# Design review: a minibinder for RsfS

The target is ribosomal silencing factor RsfS from a Nitrospirota bacterium.

Target sequence: MTVDSREKSLRAAQAALEKKASDLIVFKVGGVTTVADYFVICSADSQRQVRAIRDHIDDTLARRGCHLFSTEGEETGRWVLMDYSDIIIHIFKEEVRPFYALERLWGDAPRLDLKRELQAGFEPQVTKVKAAKGGGRLRANKG

Starting binder: QPTIEELFEAMKRLLRGPVTLERVEEVLEMIEEFKDDEEYRDIVERFAPLARVLKKRVERREKKQ

Predicted complex (target, then binder):
Amino acid sequence: MTVDSREKSLRAAQAALEKKASDLIVFKVGGVTTVADYFVICSADSQRQVRAIRDHIDDTLARRGCHLFSTEGEETGRWVLMDYSDIIIHIFKEEVRPFYALERLWGDAPRLDLKRELQAGFEPQVTKVKAAKGGGRLRANKG
Amino acid sequence: QPTIEELFEAMKRLLRGPVTLERVEEVLEMIEEFKDDEEYRDIVERFAPLARVLKKRVERREKKQ
Repeated sequence: MTVDSREKSLRAAQAALEKKASDLIVFKVGGVTTVADYFVICSADSQRQVRAIRDHIDDTLARRGCHLFSTEGEETGRWVLMDYSDIIIHIFKEEVRPFYALERLWGDAPRLDLKRELQAGFEPQVTKVKAAKGGGRLRANKG
Repeated sequence: QPTIEELFEAMKRLLRGPVTLERVEEVLEMIEEFKDDEEYRDIVERFAPLARVLKKRVERREKKQ
């Protein structure tokens, strides 16, 4: 069972928003770098909020079978990085200038439109069709 | 001491081509050389988590071989 990298990044972004992350950006970087398909970047106001965002993303993705390859920066809580192989998530503890470094490296990468993508949801309802009751299917009757 | 531009070029090589131990260690060594640089220390330290994660990827890949 494989979660698409775009969906994985959007679910991580939604999880971050549920913990009130700020300055949330998702870059589509697969054409610019070899290390991931998407970067998810957000900020938090406190070490506690960084941890809350990190834990909620981890829980959300683990429920869908997506497990961390590794993490870095958890000791300080100022910049936590979560590596899922095909996506990498950056959580900044304080308002720093994440765009300065990221603009130098990823400035031309497309950004996902999170308002549209998260509003649309991930799994459209496909079970709305009423099941027809009864009626065996027989071979075509020549009648 | 490397320049900030040399660090960014090393980061680009690391991120745009194969991730190798040589490229990762180059970046980490450059970052360490900025630790006493009051102008750039905070900026370059933001690359260290990414470089360290990529180092873990390379080490696990080579151990598997």

Every structure and outcome here comes from computation, and none has been measured in an experiment.

## 1. K to R at position 56

If you change K to R at position 56 of the binder, predicted binding stays put. K56, on helix 3, forms a salt bridge with target E72 and a hydrogen bond to the backbone of target T71. R56 hydrogen-bonds to target S70 instead but keeps the salt bridge, which probably makes the two interchangeable. The starting design remains the current lead.

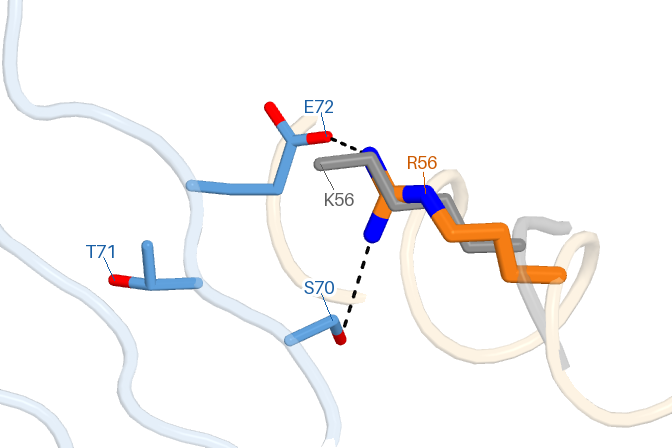
K to R at position 56, with the old side chain gray, the new one orange, and target S70, T71 and E72 blue. These views use one predicted model apiece and draw its polar contacts as dashes; the discussion ignores those that don't recur across predictions.

## 2. R to E at position 57

The variant with R to E at position 57 is predicted to bind less tightly than the current lead. Binder R57 forms a salt bridge with target D83, hydrogen-bonds to the target backbone at V35 and S85, and rests against target F69. E57 cannot be placed reliably, but an acid would presumably repel D83 and could not donate those hydrogen bonds. R57 stays.

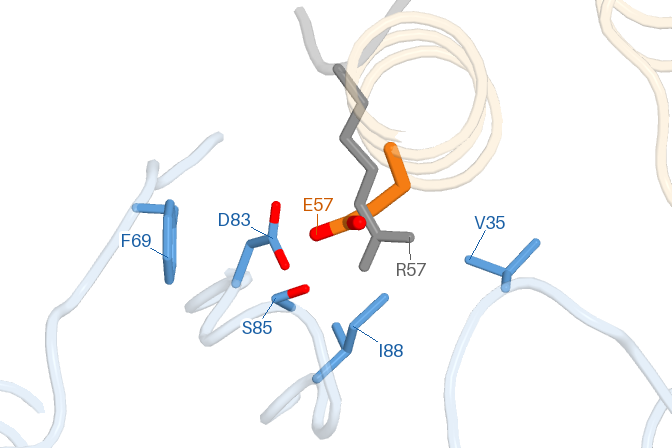
R to E at position 57, with target V35, F69, D83 and S85.

## 3. L to F at position 15

Mutating L to F at position 15 preserves predicted binding. On helix 1, L15 lies against target V35 and W106, while F15 lies against target L105 and W106. Both hydrogen-bond through their backbone to target T33 and T34. This patch seems to accept either large hydrophobic residue, and the edit is not kept.

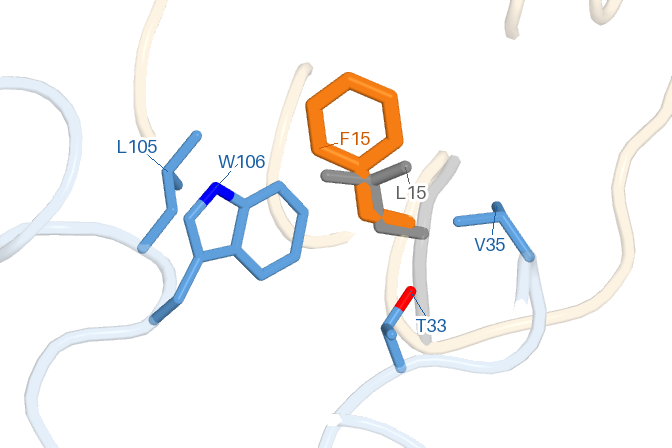
L to F at position 15, near target T33, V35, L105 and W106.

## 4. V to A at position 53

The computed verdict on V to A at position 53 is improved binding. Binder V53 presses against target E72, L81 and D83, whereas A53 only grazes them and nearby S70. A branched side chain may crowd the two acids that neighbouring binder residues use for salt bridges, and alanine also suits a helix better. This mutant becomes the current lead.

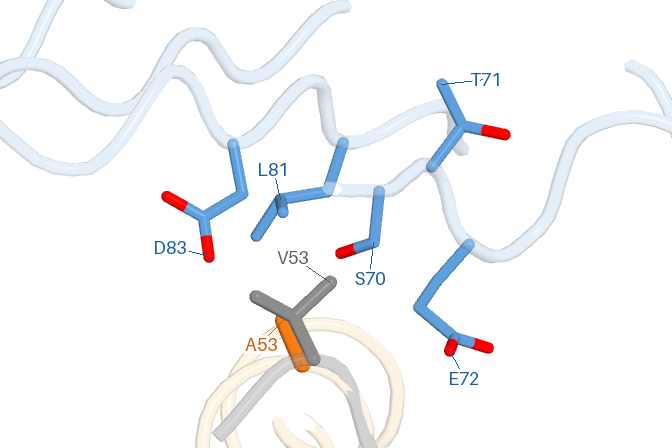
V to A at position 53, facing target S70, E72, L81 and D83.

## 5. K to E at position 56

If you change K to E at position 56, predicted binding drops sharply. The salt bridge to target E72 gives way to two negative charges close together. Binder I43 and F47 also lose their contacts with target Y100 and L102, respectively. Since arginine is tolerated here, the charge reversal is the likely cause. The edit is dropped.

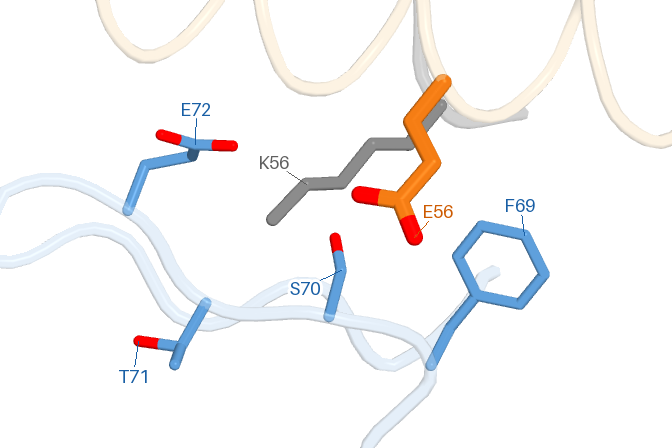
K to E at position 56, beside target F69, S70, T71 and E72.

## 6. F to V at position 47, P to D at position 49

The variant with F to V at position 47 and P to D at position 49 is expected to bind less tightly than the current lead. On helix 3, F47 reaches target L102 and L105, but the shorter V47 makes no lasting contact. Binder P49 sits on target W79 and L81; D49 keeps W79, leaves L81, and hydrogen-bonds to target W79 and H90. The new bonds may not repay the lost hydrophobic contact, though the edits' effects cannot be separated. Neither is kept.

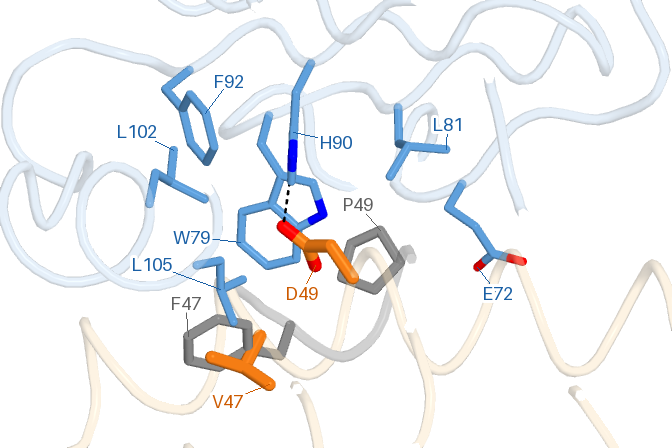
F to V at position 47 and P to D at position 49, with target W79, L81, H90, L102 and L105.

## 7. F to Y at position 8, A to G at position 53

Mutating F to Y at position 8 and A to G at position 53 diminishes predicted binding. On helix 1, Y8 retains target R104 and L105 but loses target Y100. Binder G53 gives up alanine's light touch on target L81, and two hydrogen bonds from the binder backbone to target T34 disappear. Glycine may loosen helix 3, but neither edit is tested alone. The current lead stands.

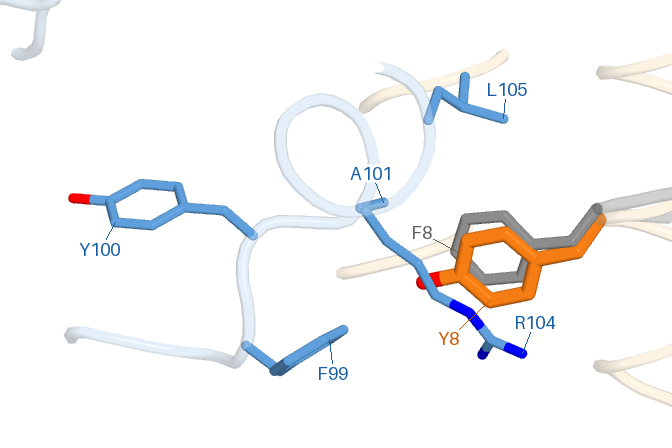
F to Y at position 8, near target Y100, A101, R104 and L105.

## 8. V to K at position 19

The verdict on V to K at position 19 is no change in predicted binding. This binder loop residue skims target V35 before the edit and target T34 after it. The binder shifts, gaining contacts through its K12 and R16 while losing some through M11 and L15, changes that may cancel. V19 stays.

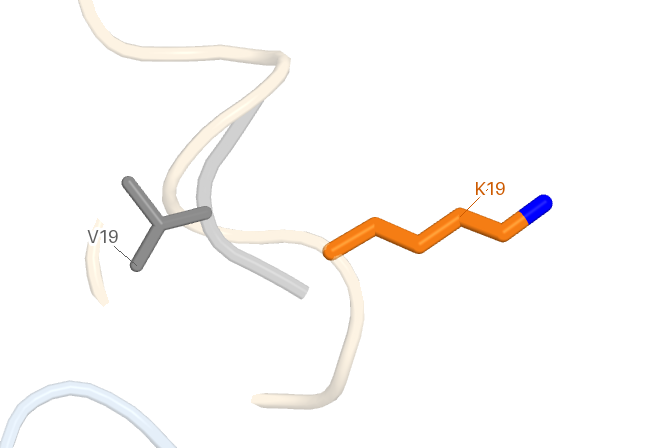
V to K at position 19, with the old binder laid onto the new pose and no target residue near enough to draw.

## 9. E to M at position 5, K to S at position 12

If you change E to M at position 5 and K to S at position 12, modelled binding goes down. On helix 1, E5 lightly touches target R104 and K12 lightly touches target L105; neither replacement holds a contact. Binder R46 also comes close to the like-charged target R78. Less favorable electrostatics could contribute, but such faint original contacts explain little. Both edits are dropped.

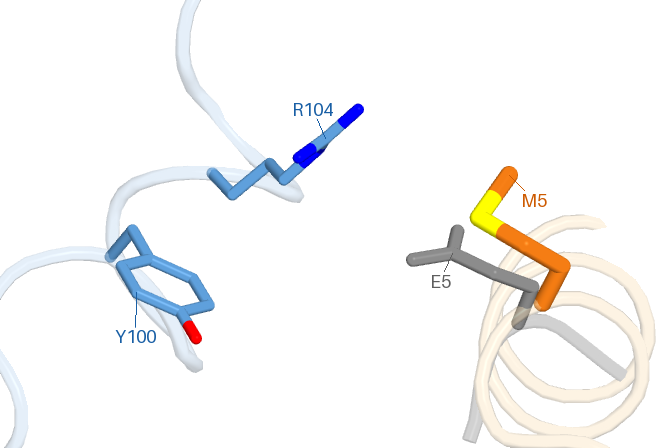
E to M at position 5, with target Y100 and R104.

## 10. M to F at position 11, L to M at position 50

The variant with M to F at position 11 and L to M at position 50 is predicted to bind more weakly than the current lead. Binder M11 meets target L105, while F11 finds no steady partner. Binder M50 keeps leucine's contact with target F39 but trades target L81 for I88. Binder L15 also loses target V35. Both edits conserve hydrophobicity, so shape probably matters at one or both sites. Neither goes forward.

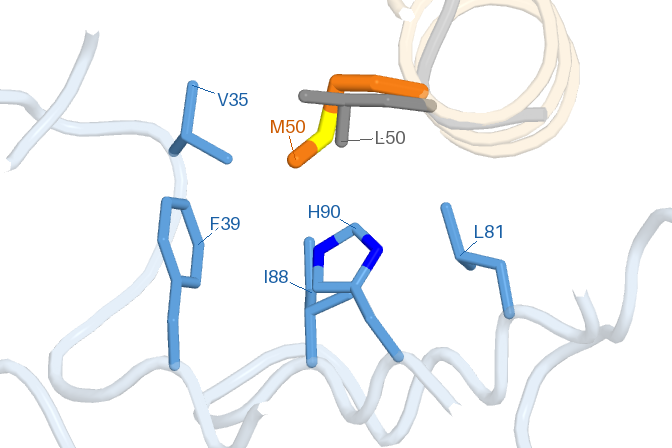
L to M at position 50, among target F39, L81 and I88.

## 11. I to W at position 43, F to K at position 47

Mutating I to W at position 43 and F to K at position 47 weakens computed binding. Binder I43 rests on target Y100, but the bulkier W43 settles on no target residue. Binder K47 hydrogen-bonds to the backbone of Y100 in place of covering target L102 and L105, and the binder shifts. As in mutant 6, uncovering these leucines is a plausible cost, again confounded by a second edit. The current lead is retained.

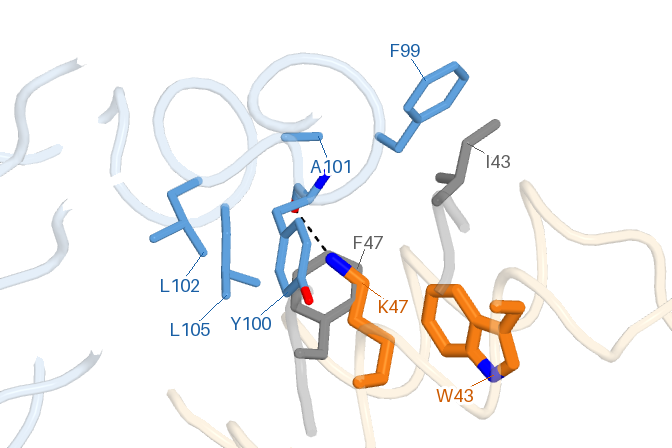
I to W at position 43 and F to K at position 47, with target Y100, L102 and L105.

## 12. F to Y at position 8, R to E at position 16

The computed verdict on F to Y at position 8 with R to E at position 16 is unchanged binding. Binder Y8 again keeps target R104 and L105 without Y100. Binder R16 only brushes target V32 and T34, and E16 brushes T34 alone. Tolerance of Y8 here points toward glycine as the problem in mutant 7, unless E16 compensates. Neither edit is adopted.

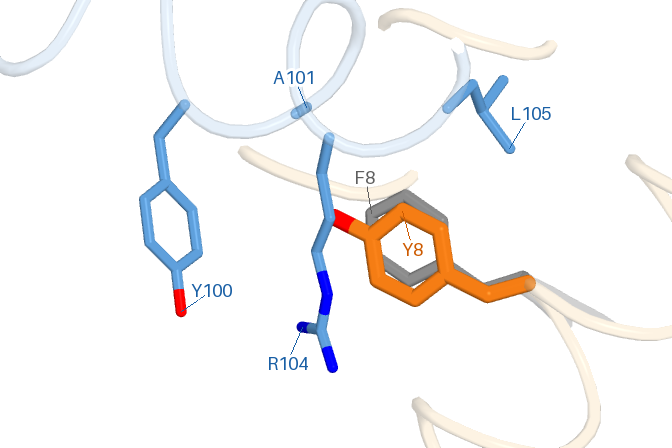
F to Y at position 8, beside target Y100, A101, R104 and L105.

## 13. R to Y at position 16, R to K at position 57

If you change R to Y at position 16 and R to K at position 57, predicted binding falls. Binder Y16 gains contact with target V32 and W106 and a hydrogen bond to the backbone of target L105. Binder K57 keeps the salt bridge to target D83 and the bond to target S85, but loses the bond to target V35. Arginine's forked tip may be needed to reach all three, although Y16 could instead be disturbing the nearby backbone bonds to target T34, two of which vanish. Both edits are discarded.

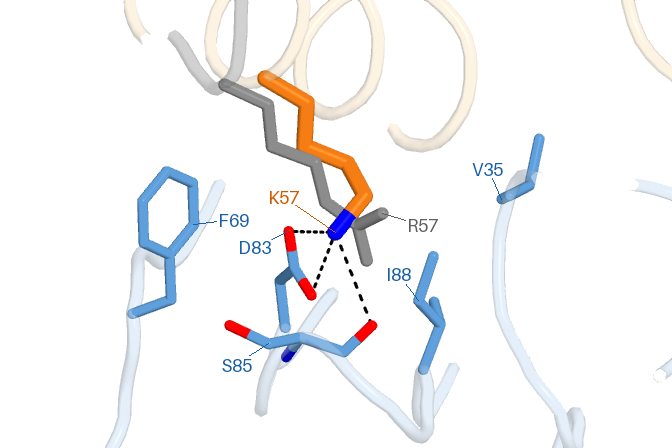
R to K at position 57, with target V35, F69, D83 and S85.

## 14. V to T at position 19

The variant with V to T at position 19 is expected to bind about as well as the current lead. Binder T19 is similar in size to valine and only skirts target T34 and V35. With lysine also tolerated, this loop position appears to contribute little. V19 is retained.

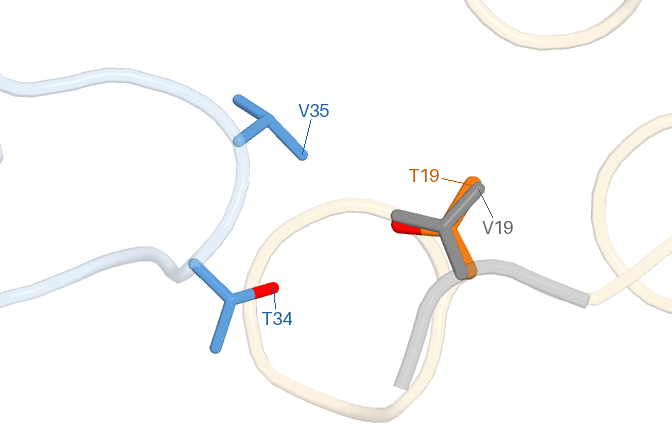
V to T at position 19, near target T34 and V35.

## 15. R to L at position 46, R to K at position 60

Mutating R to L at position 46 and R to K at position 60 greatly enhances predicted binding. On helix 3, R46 lies along target W79, F92 and V96, whereas L46 nestles among target P98, A101, L102 and L105. Binder K60 rests on target F69 as arginine does. Binder D42 gains target P98, while binder M11, G17 and I43 lose contacts. Leucine's fit to a nonpolar patch seems the likeliest explanation, though neither edit is isolated. With both edits, this mutant becomes the current lead.

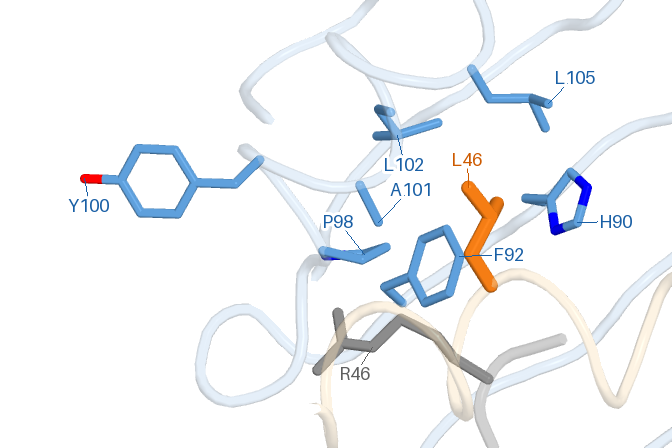
R to L at position 46, with target F92, P98, A101, L102 and L105.

## 16. L to S at position 15, K to Q at position 56

The verdict on L to S at position 15 with K to Q at position 56 is a large reduction in predicted binding. Binder S15 keeps backbone bonds to target T34 but loses the bond to target T33 and all of leucine's contact with target V35, L105 and W106. Binder Q56 offers target E72 a hydrogen bond in place of a salt bridge. Either loss could be costly, and neither edit is kept.

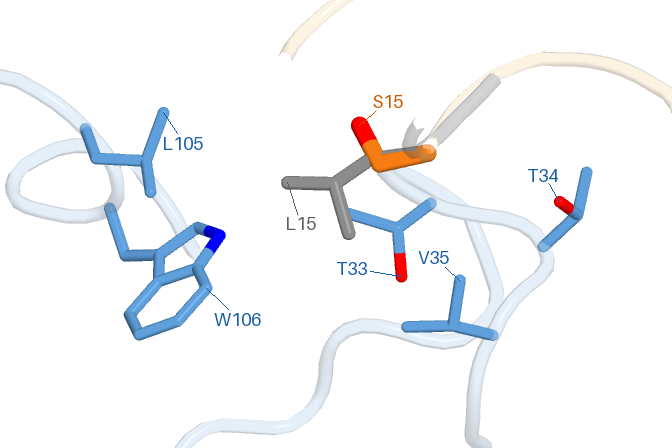
L to S at position 15, with target T33, T34, V35, L105 and W106.

## The resulting design and what RsfS wants

The best design is mutant 15, which carries R to L at position 46, V to A at position 53 and R to K at position 60. It is predicted to bind far better than the start, with a confidently modelled interface.

Final binder: QPTIEELFEAMKRLLRGPVTLERVEEVLEMIEEFKDDEEYRDIVELFAPLARALKKRVEKREKKQ

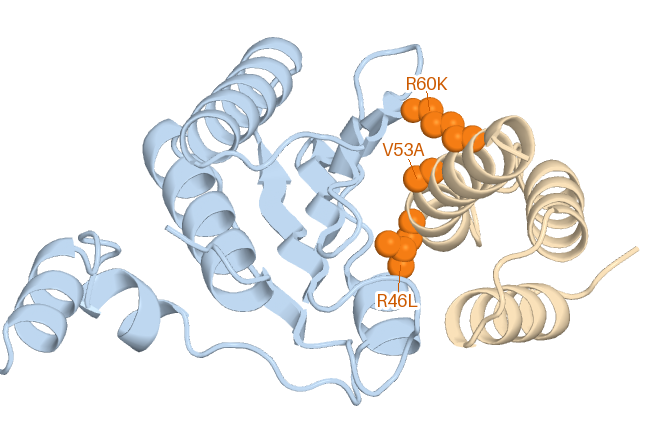
The final complex, with the target pale blue, the binder pale orange and the side chains that differ from the start as orange spheres.

The predictions favor hydrophobic cover for the target surface around L102, L105 and W106. On the binder, that means leucine or phenylalanine at position 15 and, judging from paired edits, leucine at 46 and phenylalanine at 47. Binder P49 and L50 extend this cover across target F39, W79 and L81.

They also favor positive charges facing the target's acids: lysine or arginine at binder position 56 for target E72, and arginine at 57 for target D83 and the nearby backbone. Next to these, binder position 53 does best with alanine.

The clearest things to avoid are acids at binder positions 56 and 57. Paired edits also caution against serine at 15, valine or lysine at 47, glycine at 53 and glutamine at 56. Binder position 19 tolerates both substitutions tried, with no predicted gain.